Q: A lone proline lies on a strand in the binding site, close to a helix bearing lysines. The target is a bacterial HicA family toxin from a type II toxin-antitoxin system, and the binder is a nanobody.

Target sequence: MTRLPSPTGEEIIKALSKIGFQPVSQRGSHVKLRHVDGRTTIVPIHKGESIGKGLTAKILRDVDISKEEFLLLLSQ

Starting nanobody: QVQLQESGGGSVQAGGSLTLSCAASGYTDRLTAMGWFRQAPGKENEGVAAISLVLDRPTYADSVKGRFTISRDNAKDTVYLRMNSLKPEDTAIYYCASWWVDTLTSSWYIYWGQGTQVTVSS

Predicted starting complex, target first:
């Protein structure tokens, strides 16, 4: 069973950028990402702080990728 | 820094074809994706197509699927947008973009080309 990791917001944004999510704006600590196919999500960044598993799962639902694909993107 | 240079724009009749190219130069090895966006008069910027430079995977906006193809030339850091079956509603300025994220500084960078005009006449 694949467990969801606890990456930082920056690590999430970098992973998603590898599959074409573009950072487009930031309001406070929250960065909005968009994809050309219309998918969007918002990722908070706080230097050195991990994103909780609930929010990470919500982000993965927003962007419609599996935990397995996400883990591969993080490891690259 | 990274510089993006678009080319290939122009005027065509509806049903025609054009191929746009975008050459990236400078410190390009950090880039994770490149893509095309467009802006028609009086409308907001919208996504058209993107390709992951890590996964070599194309994606498209629904409005262009089946008509447009994005590809890359691995040797030259160049992406292409082949546009077939053009419609008047495809008329816009087309911008190349690329981006990357620096996790050490919690920063993100977006680079844009100057834009190239595509005009499709009835």
């Amino acid at each position: 069973m694949t467990r969801l990791p606890s990456p930082t917001g920056e690590e999430i944004i970098k992973a998603l950028s590898k599959i074409g999510f573009q950072p487009v704006s930031q309001r406070g600590s929250h960065v909005k990402l968009r994809h050309v196919d219309g998918r969007t999500t918002i990722v908070p960044i706080h230097k050195g702080e991990s994103i909780g598993k609930g929010l990470t799962a919500k982000i993965l639902r927003d962007v419609d990728i599996s935990k397995e694909e996400f883990l591969l993107l993080l490891s690259q | 820094q990274v510089q993006l240079q678009e080319s290939g724009g122009g005027s065509v009749q509806a049903g025609g074809s054009l191929t746009l190219s975008c050459a990236a130069s400078g410190y390009t090895d950090r880039l994770t994706a490149m893509g095309w966006f467009r802006q028609a008069p009086g409308k907001e910027n919208e996504g058209v197509a993107a390709i992951s430079l890590v996964l070599d995977r194309p994606t498209y906006a629904d409005s262009v699927k089946g008509r447009f193809t994005i590809s890359r030339d691995n040797a030259k850091d160049t992406v292409y947008l082949r546009m077939n079956s053009l419609k008047p509603e495809d008329t816009a300025i087309y911008y190349c973009a690329s981006w990357w994220v620096d996790t050490l500084t919690s920063s993100w960078y977006i680079y844009w080309g100057q834009g190239t005009q595509v005009t499709v006449s009835s």

How do the two meet?

A: All structures and outcomes here are computed, not measured, with binding predicted from a model's interface score. Numbering runs sequentially along each chain, without an antibody scheme. The nanobody's CDR1 loop touches the toxin's Ser17 and Lys18, CDR2 reaches Lys18, Ile19 and His35, and CDR3 stretches from Glu10 on the helix to that proline, Pro23, and beyond. Each step mutates the working design, meaning the best nanobody so far.

Q: What does Ser106→Tyr do in CDR3?

A: The predicted effect is negative. Serine hydrogen-bonds to the toxin's Glu10, whereas tyrosine only grazes it. CDR2 gains contacts, but the binder's Thr32 loses a hydrogen bond to the target's Ser17, so the bulky ring may be shifting the pose. Serine stays.

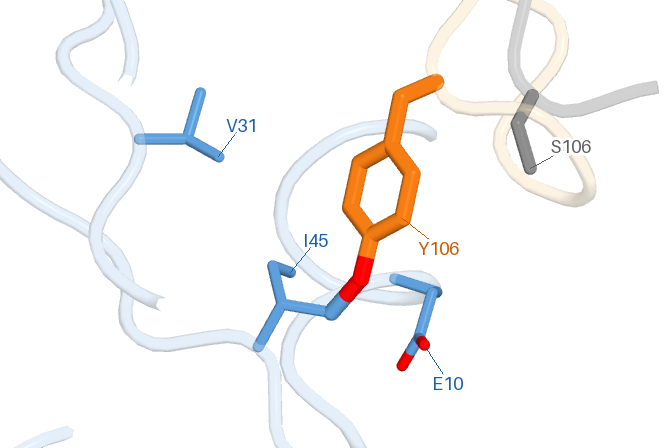
Ser106→Tyr near target Glu10, Val31 and Ile45, with the old binder laid onto the new pose, the old side chain gray, the new one orange and target residues blue. Each close-up shows one of several predicted models, with close polar atoms joined by dashes; the discussion ignores those that don't recur across predictions.

Q: And Ala33→Gln + Trp108→Gln?

A: The pair scores far below the working design and yields no reliable pose. Ala33 in CDR1 hardly reaches the target, while Trp108 in CDR3 covers the toxin's Pro23, Val24, Ser25 and Val31 and hydrogen-bonds to Gln26. Losing that broad ring could be costly, but so could crowding at position 33. Neither mutation is kept.

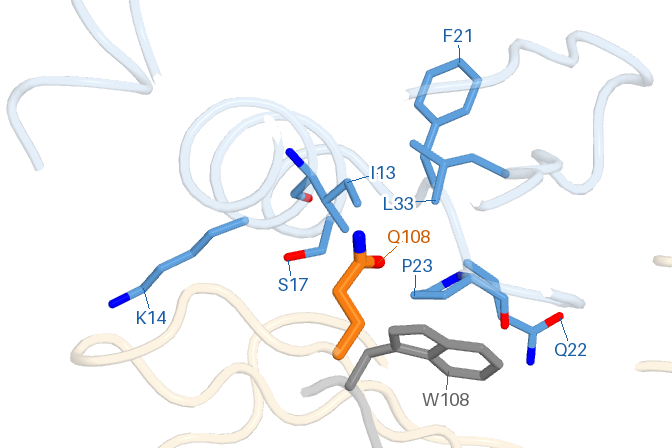
Trp108→Gln laid onto the earlier design's pose, near target Ile13, Ser17, Pro23 and Leu33.

Q: How does Ser52→Ala + Ile110→Phe fare?

A: It is far inferior by the score, and the model cannot place it with confidence. Ser52 in CDR2 hydrogen-bonds to the backbone of the toxin's Lys18, which alanine's side chain cannot do. Ile110 in CDR3 rests against the target's Gln22, where a ring may not fit. Either could be responsible, and both are dropped.

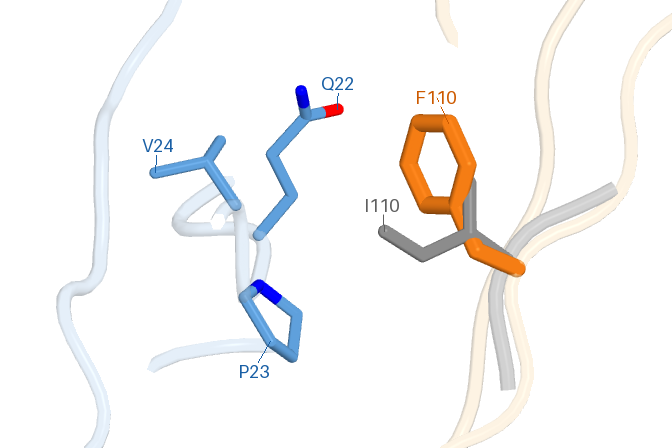
Ile110→Phe beside target Gln22, Pro23 and Val24.

Q: What about Leu55→Phe + Thr103→Val?

A: This pair scores above the working design and is carried forward. In CDR2, Leu55 touches only the toxin's Ile19, while phenylalanine also reaches Lys18, Leu73 and Gln76. In CDR3, Val103 keeps threonine's contacts with the target's Glu10 and Lys14 and adds Glu11. Wider nonpolar packing plausibly offsets a lost hydrogen bond from the binder's Thr59 to the toxin's His35, though neither mutation can claim the gain alone.

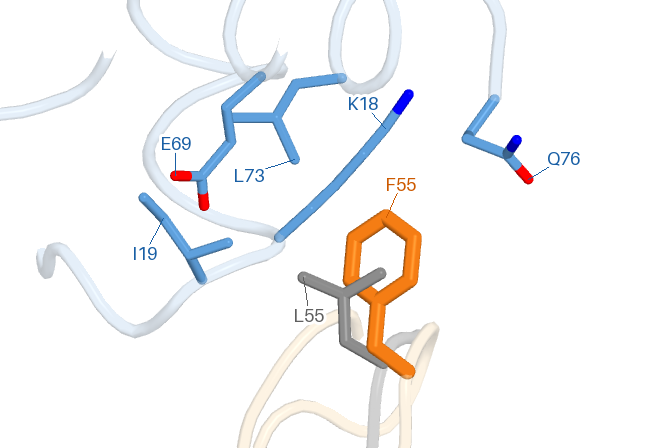
Leu55→Phe among target Lys18, Ile19, Leu73 and Gln76.

Q: What comes of Trp99→Leu + Ile110→Val, both in CDR3?

A: The predicted effect is strongly negative, with no dependable pose. Trp99 lies along the toxin's Gly20 to Pro23 and hydrogen-bonds to the backbone of Phe21. Leucine has neither the flat surface nor the ring NH for that role, and valine shortens a side chain that meets the target's Gln22. Both losses may matter, and the pair is set aside.

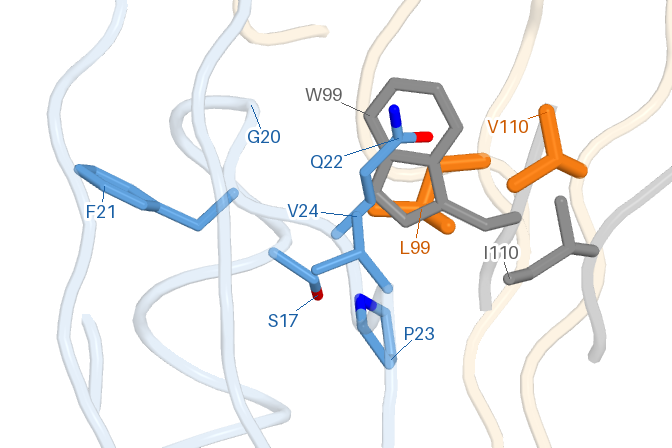
Trp99→Leu + Ile110→Val along target Gly20, Phe21, Gln22 and Pro23.

Q: And Val54→Ile + Thr59→Leu in CDR2?

A: That variant falls far below the working design and has no trustworthy pose. Val54 sits against the toxin's Lys18, and Thr59 against His35. Both replacements are larger, so crowding is possible, but the old contacts do not settle the cause. The working design stands.

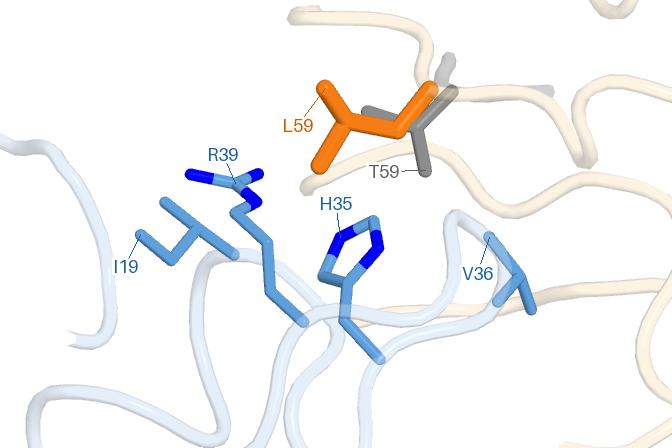
Thr59→Leu near target Ile19, His35, Val36 and Arg39.

Q: What happens with Trp108→Phe?

A: The score is essentially unchanged. Phenylalanine keeps tryptophan's contacts with the toxin's Pro23 and Val31, and trades Ser25 and Gln26 for Ile13 and Ile45. A smaller aromatic ring apparently serves this largely nonpolar patch about as well. With no clear gain, tryptophan remains.

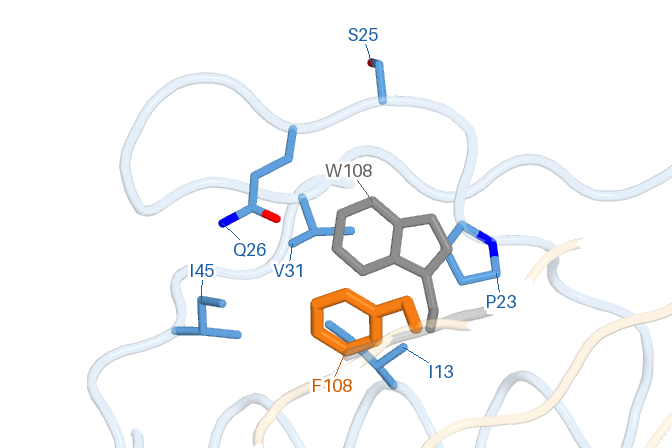
Trp108→Phe among target Ile13, Pro23, Val31 and Ile45.

Q: How about Phe55→Val?

A: By the score, valine is far inferior. Phenylalanine lies against the toxin's Lys18, Ile19, Leu73 and Gln76, but valine merely brushes Lys18 and Gln76. The binder's Thr32 and Ala50 lose contacts too. A short, branched side chain seems unable to reach the nonpolar surface between the target's helices, and Phe55 stays.

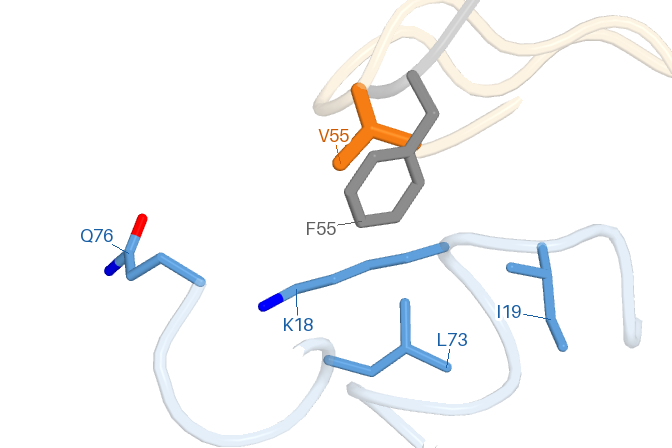
Phe55→Val facing target Lys18, Ile19, Leu73 and Gln76.

Q: And Phe55→Tyr?

A: It scores level with the working design. Tyrosine touches the same target residues and adds a hydrogen bond to Gln76. That bond may do little more than replace the hydroxyl's bonds to water. Phenylalanine is retained.

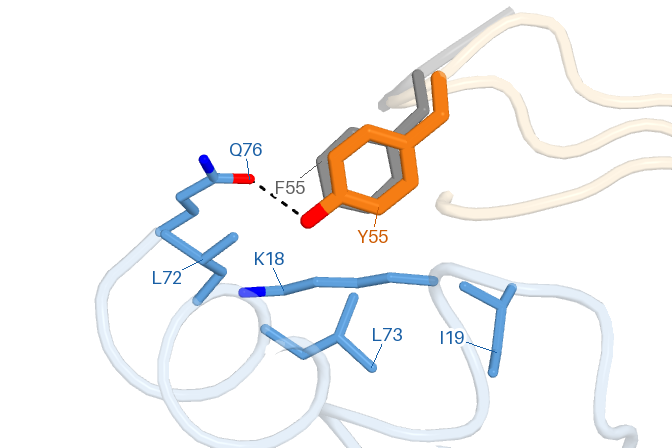
Phe55→Tyr with target Lys18, Ile19, Leu72, Leu73 and Gln76.

Q: What does Thr32→Asp do in CDR1?

A: Its predicted effect is positive, and it joins the working design. Threonine hydrogen-bonds to both the side chain and backbone of the toxin's Ser17 and touches Lys18. Aspartate gives up the backbone bond, keeps the other contacts and forms a salt bridge with Lys14. A negative charge beside these lysines is the likely benefit, and the binder's Thr59 also gains contact with the target's Val36 and Asp37.

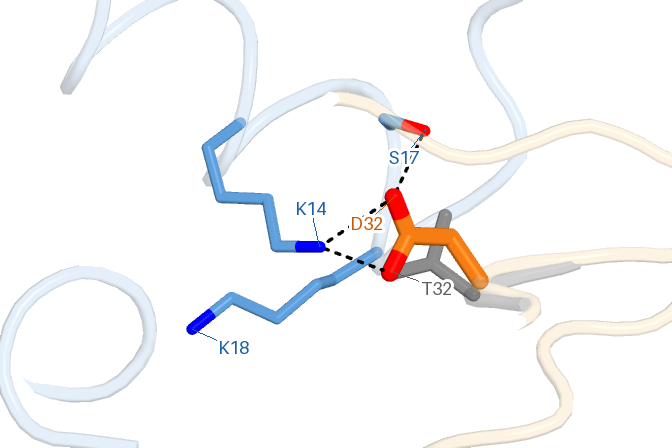
Thr32→Asp beside target Lys14, Ser17 and Lys18.

Q: What about Trp108→Leu?

A: Leucine scores far below tryptophan. It still touches the toxin's Pro23 and Val31 but loses Ser25 and Gln26, without reaching the isoleucines that phenylalanine finds. The binder's Thr59 also loses its new contacts. Being hydrophobic appears insufficient here, where a broad, flat ring may fit better. Trp108 stays.

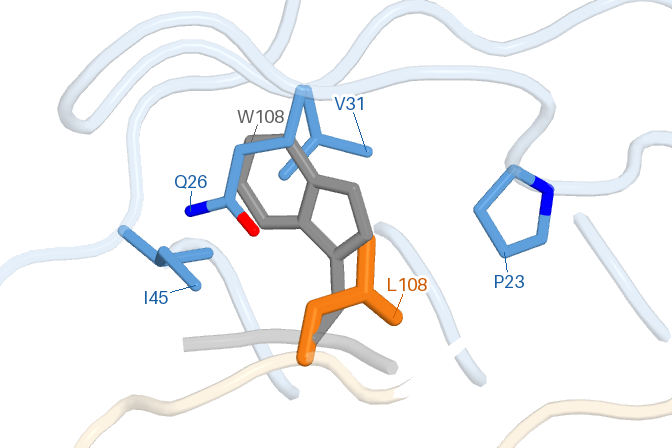
Trp108→Leu near target Pro23, Gln26, Val31 and Ile45, with the old binder laid onto the new pose.

Q: And Val101→Tyr + Thr105→Arg in CDR3?

A: The pair is superior by the score, so both are kept. Like valine, Tyr101 touches the toxin's Ile13 and Lys14, and its backbone hydrogen-bonds to Lys14, but it exchanges Ser17 for Glu10. The binder's Trp108 now meets the target's Ile13, Ser17 and Gln22, which suggests that the loop settles differently. Position 105 has no stable target contact before or after, though an indirect contribution from arginine remains possible.

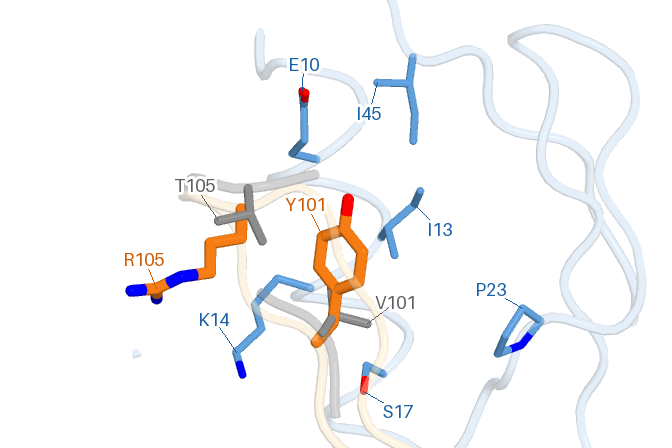
Val101→Tyr + Thr105→Arg with target Glu10, Ile13, Lys14 and Ser17.

Q: What is the result of Ala50→Gly + Phe55→Leu in CDR2?

A: The predicted effect is neutral. Glycine nearly loses alanine's contact with the toxin's Val36. Leucine holds on to the target's Ile19 and Leu73 while giving up Leu72 and Gln76. A ring at 55 thus seems dispensable in this setting, provided the side chain reaches that nonpolar pair. The working design keeps Ala50 and Phe55.

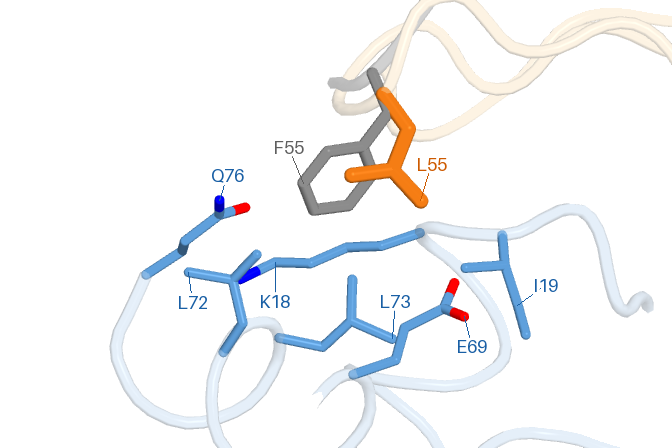
Phe55→Leu near target Ile19, Leu72, Leu73 and Gln76.

Q: How does Trp108→Asn + Ile110→Leu compare?

A: It comes in below the working design and is not adopted. Trp108 by now spans the toxin's Ile13, Ser17, Gln22, Pro23 and Leu33, whereas asparagine touches only Pro23. At position 110, the contact moves from the target's Pro23 to Gln22. The reduced coverage is a plausible cause, although the two mutations are not separated.

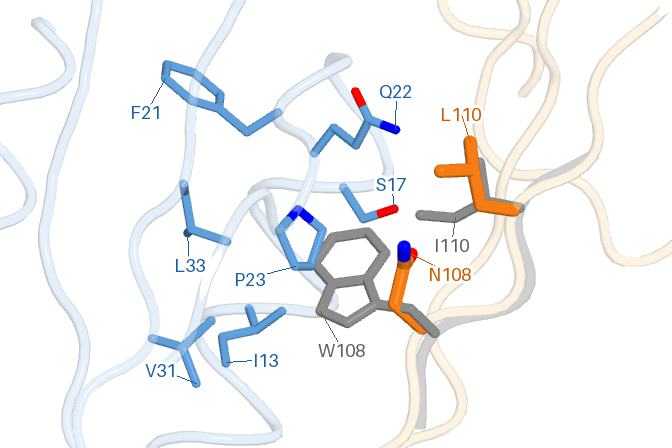
Trp108→Asn + Ile110→Leu with target Ile13, Ser17, Gln22, Pro23 and Leu33.

Q: And Asp32→Glu + Trp99→Arg?

A: The predicted effect is heavily negative, and no convincing pose emerges. Glutamate keeps the charge but lengthens a side chain that pairs with the toxin's Lys14 and Ser17. Arginine replaces the ring lying on the target's Gly20 and Gln22 with a flexible positive group near a lysine-bearing helix. Either might upset the fit, and neither is kept.

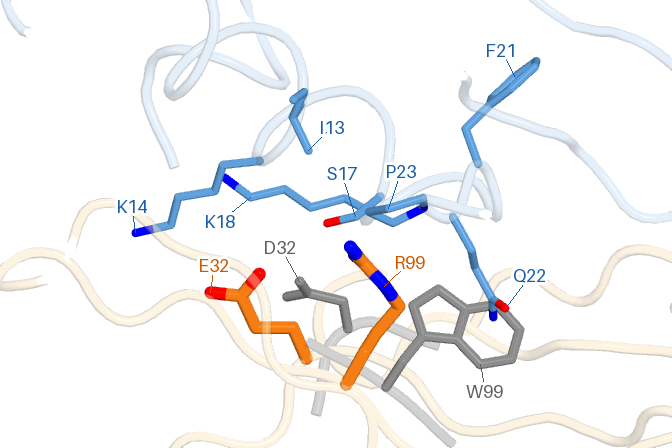
Trp99→Arg + Asp32→Glu near target Lys14, Ser17, Lys18, Phe21 and Gln22.

Q: What about Asp32→Thr + Tyr101→Val?

A: Restoring these starting residues is far inferior by the score. Thr32 regains its bond to the backbone of the toxin's Ser17 but has no salt bridge to Lys14. Val101 lacks tyrosine's contact with Glu10 and the backbone bond to Lys14, and the binder's Trp108 withdraws from the target's Ile13, Ser17 and Gln22. Arg105 is still present, so it apparently cannot make up for these losses. Asp32 and Tyr101 stay.

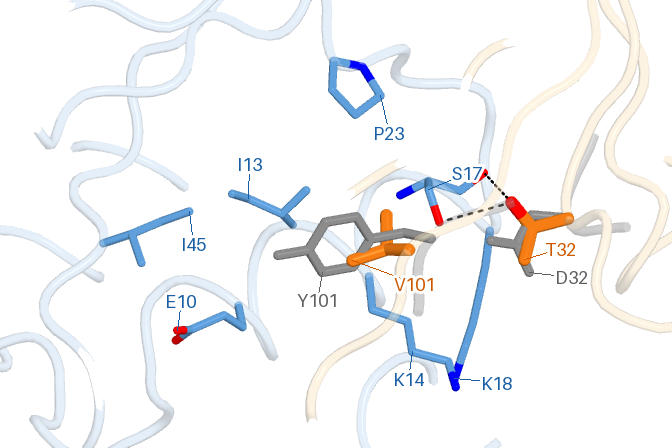
Tyr101→Val + Asp32→Thr with target Glu10, Ile13, Lys14, Ser17 and Lys18.

Q: What does Phe55→Ile + Tyr101→His give?

A: It scores well below the working design, a large drop, and is discarded. Isoleucine keeps only the toxin's Ile19, losing Leu72, Leu73 and Gln76. Histidine preserves tyrosine's contacts and adds a hydrogen bond to the target's Glu10. Suspicion falls on isoleucine, which branches near the backbone as valine does, but histidine is not cleared.

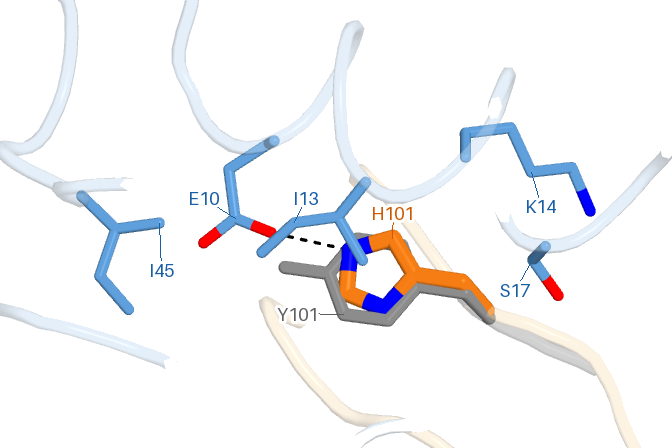
Tyr101→His beside target Glu10, Ile13 and Lys14.

Q: And Tyr101→Trp?

A: The two score about alike. Tryptophan retains the contacts with the toxin's Glu10, Ile13 and Lys14 and adds a hydrogen bond to the Glu10 backbone. CDR2 gains contacts, while the binder's Trp108 loses the target's Ile13, Ser17 and Gln22, so the changes may cancel. Tyrosine remains.

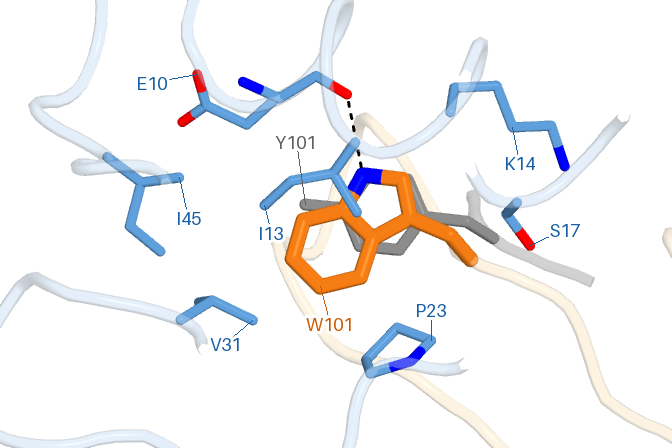
Tyr101→Trp beside target Glu10, Ile13, Lys14 and Ser17.

Q: What about Phe55→Asp + Trp108→Met?

A: This pair is greatly inferior by the score, and its pose is uncertain. Aspartate would put a charge where phenylalanine meets the toxin's Ile19, Leu72 and Leu73. Methionine would replace the ring over the target's Ile13, Pro23 and Leu33 with a slender chain. Both are plausible liabilities, and neither is carried forward.

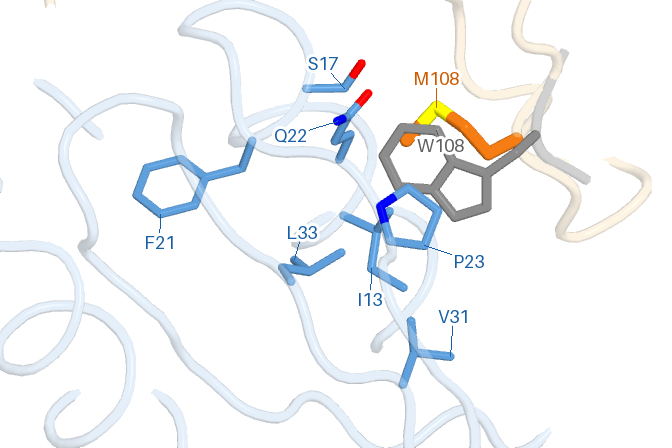
Trp108→Met near target Ile13, Ser17, Gln22, Pro23 and Leu33.

Q: Which design is best overall?

A: The one carrying Thr32→Asp + Leu55→Phe + Val101→Tyr + Thr103→Val + Thr105→Arg. It scores far above the starting nanobody, and its interface is predicted with confidence.

Final nanobody: QVQLQESGGGSVQAGGSLTLSCAASGYTDRLDAMGWFRQAPGKENEGVAAISLVFDRPTYADSVKGRFTISRDNAKDTVYLRMNSLKPEDTAIYYCASWWYDVLRSSWYIYWGQGTQVTVSS

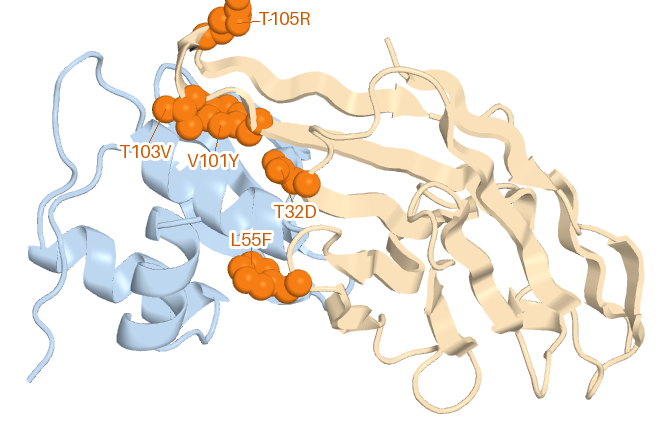
The whole final complex, with the target pale blue, the binder pale orange and side chains that differ from the start shown as orange spheres.

Q: What does this target want from a binder?

A: Along the toxin's helix, the predictions favor aspartate at binder position 32, pairing with Lys14 and Ser17, and a large aromatic residue at 101, tyrosine or tryptophan, against Glu10, Ile13 and Lys14. The binder's Val103 and small, polar Ser106 complete the contact around the target's Glu10, though valine's own contribution is unresolved, as is that of Arg105.

They also favor covering two nonpolar patches. Binder position 55 should reach the toxin's Ile19 and Leu73, as phenylalanine, tyrosine and, in one paired step, leucine do. Position 108 does best with an aromatic ring over the target's Pro23 and its neighbors. The binder's Trp99 and Ser52 bond to the toxin's backbone and look worth preserving, although they change only in pairs.

The clearest things to avoid are valine at 55, leucine at 108 and tyrosine at 106. Paired steps also cast doubt on isoleucine or aspartate at 55 and other nonaromatic residues at 108. An added hydrogen bond does not by itself promise stronger predicted binding.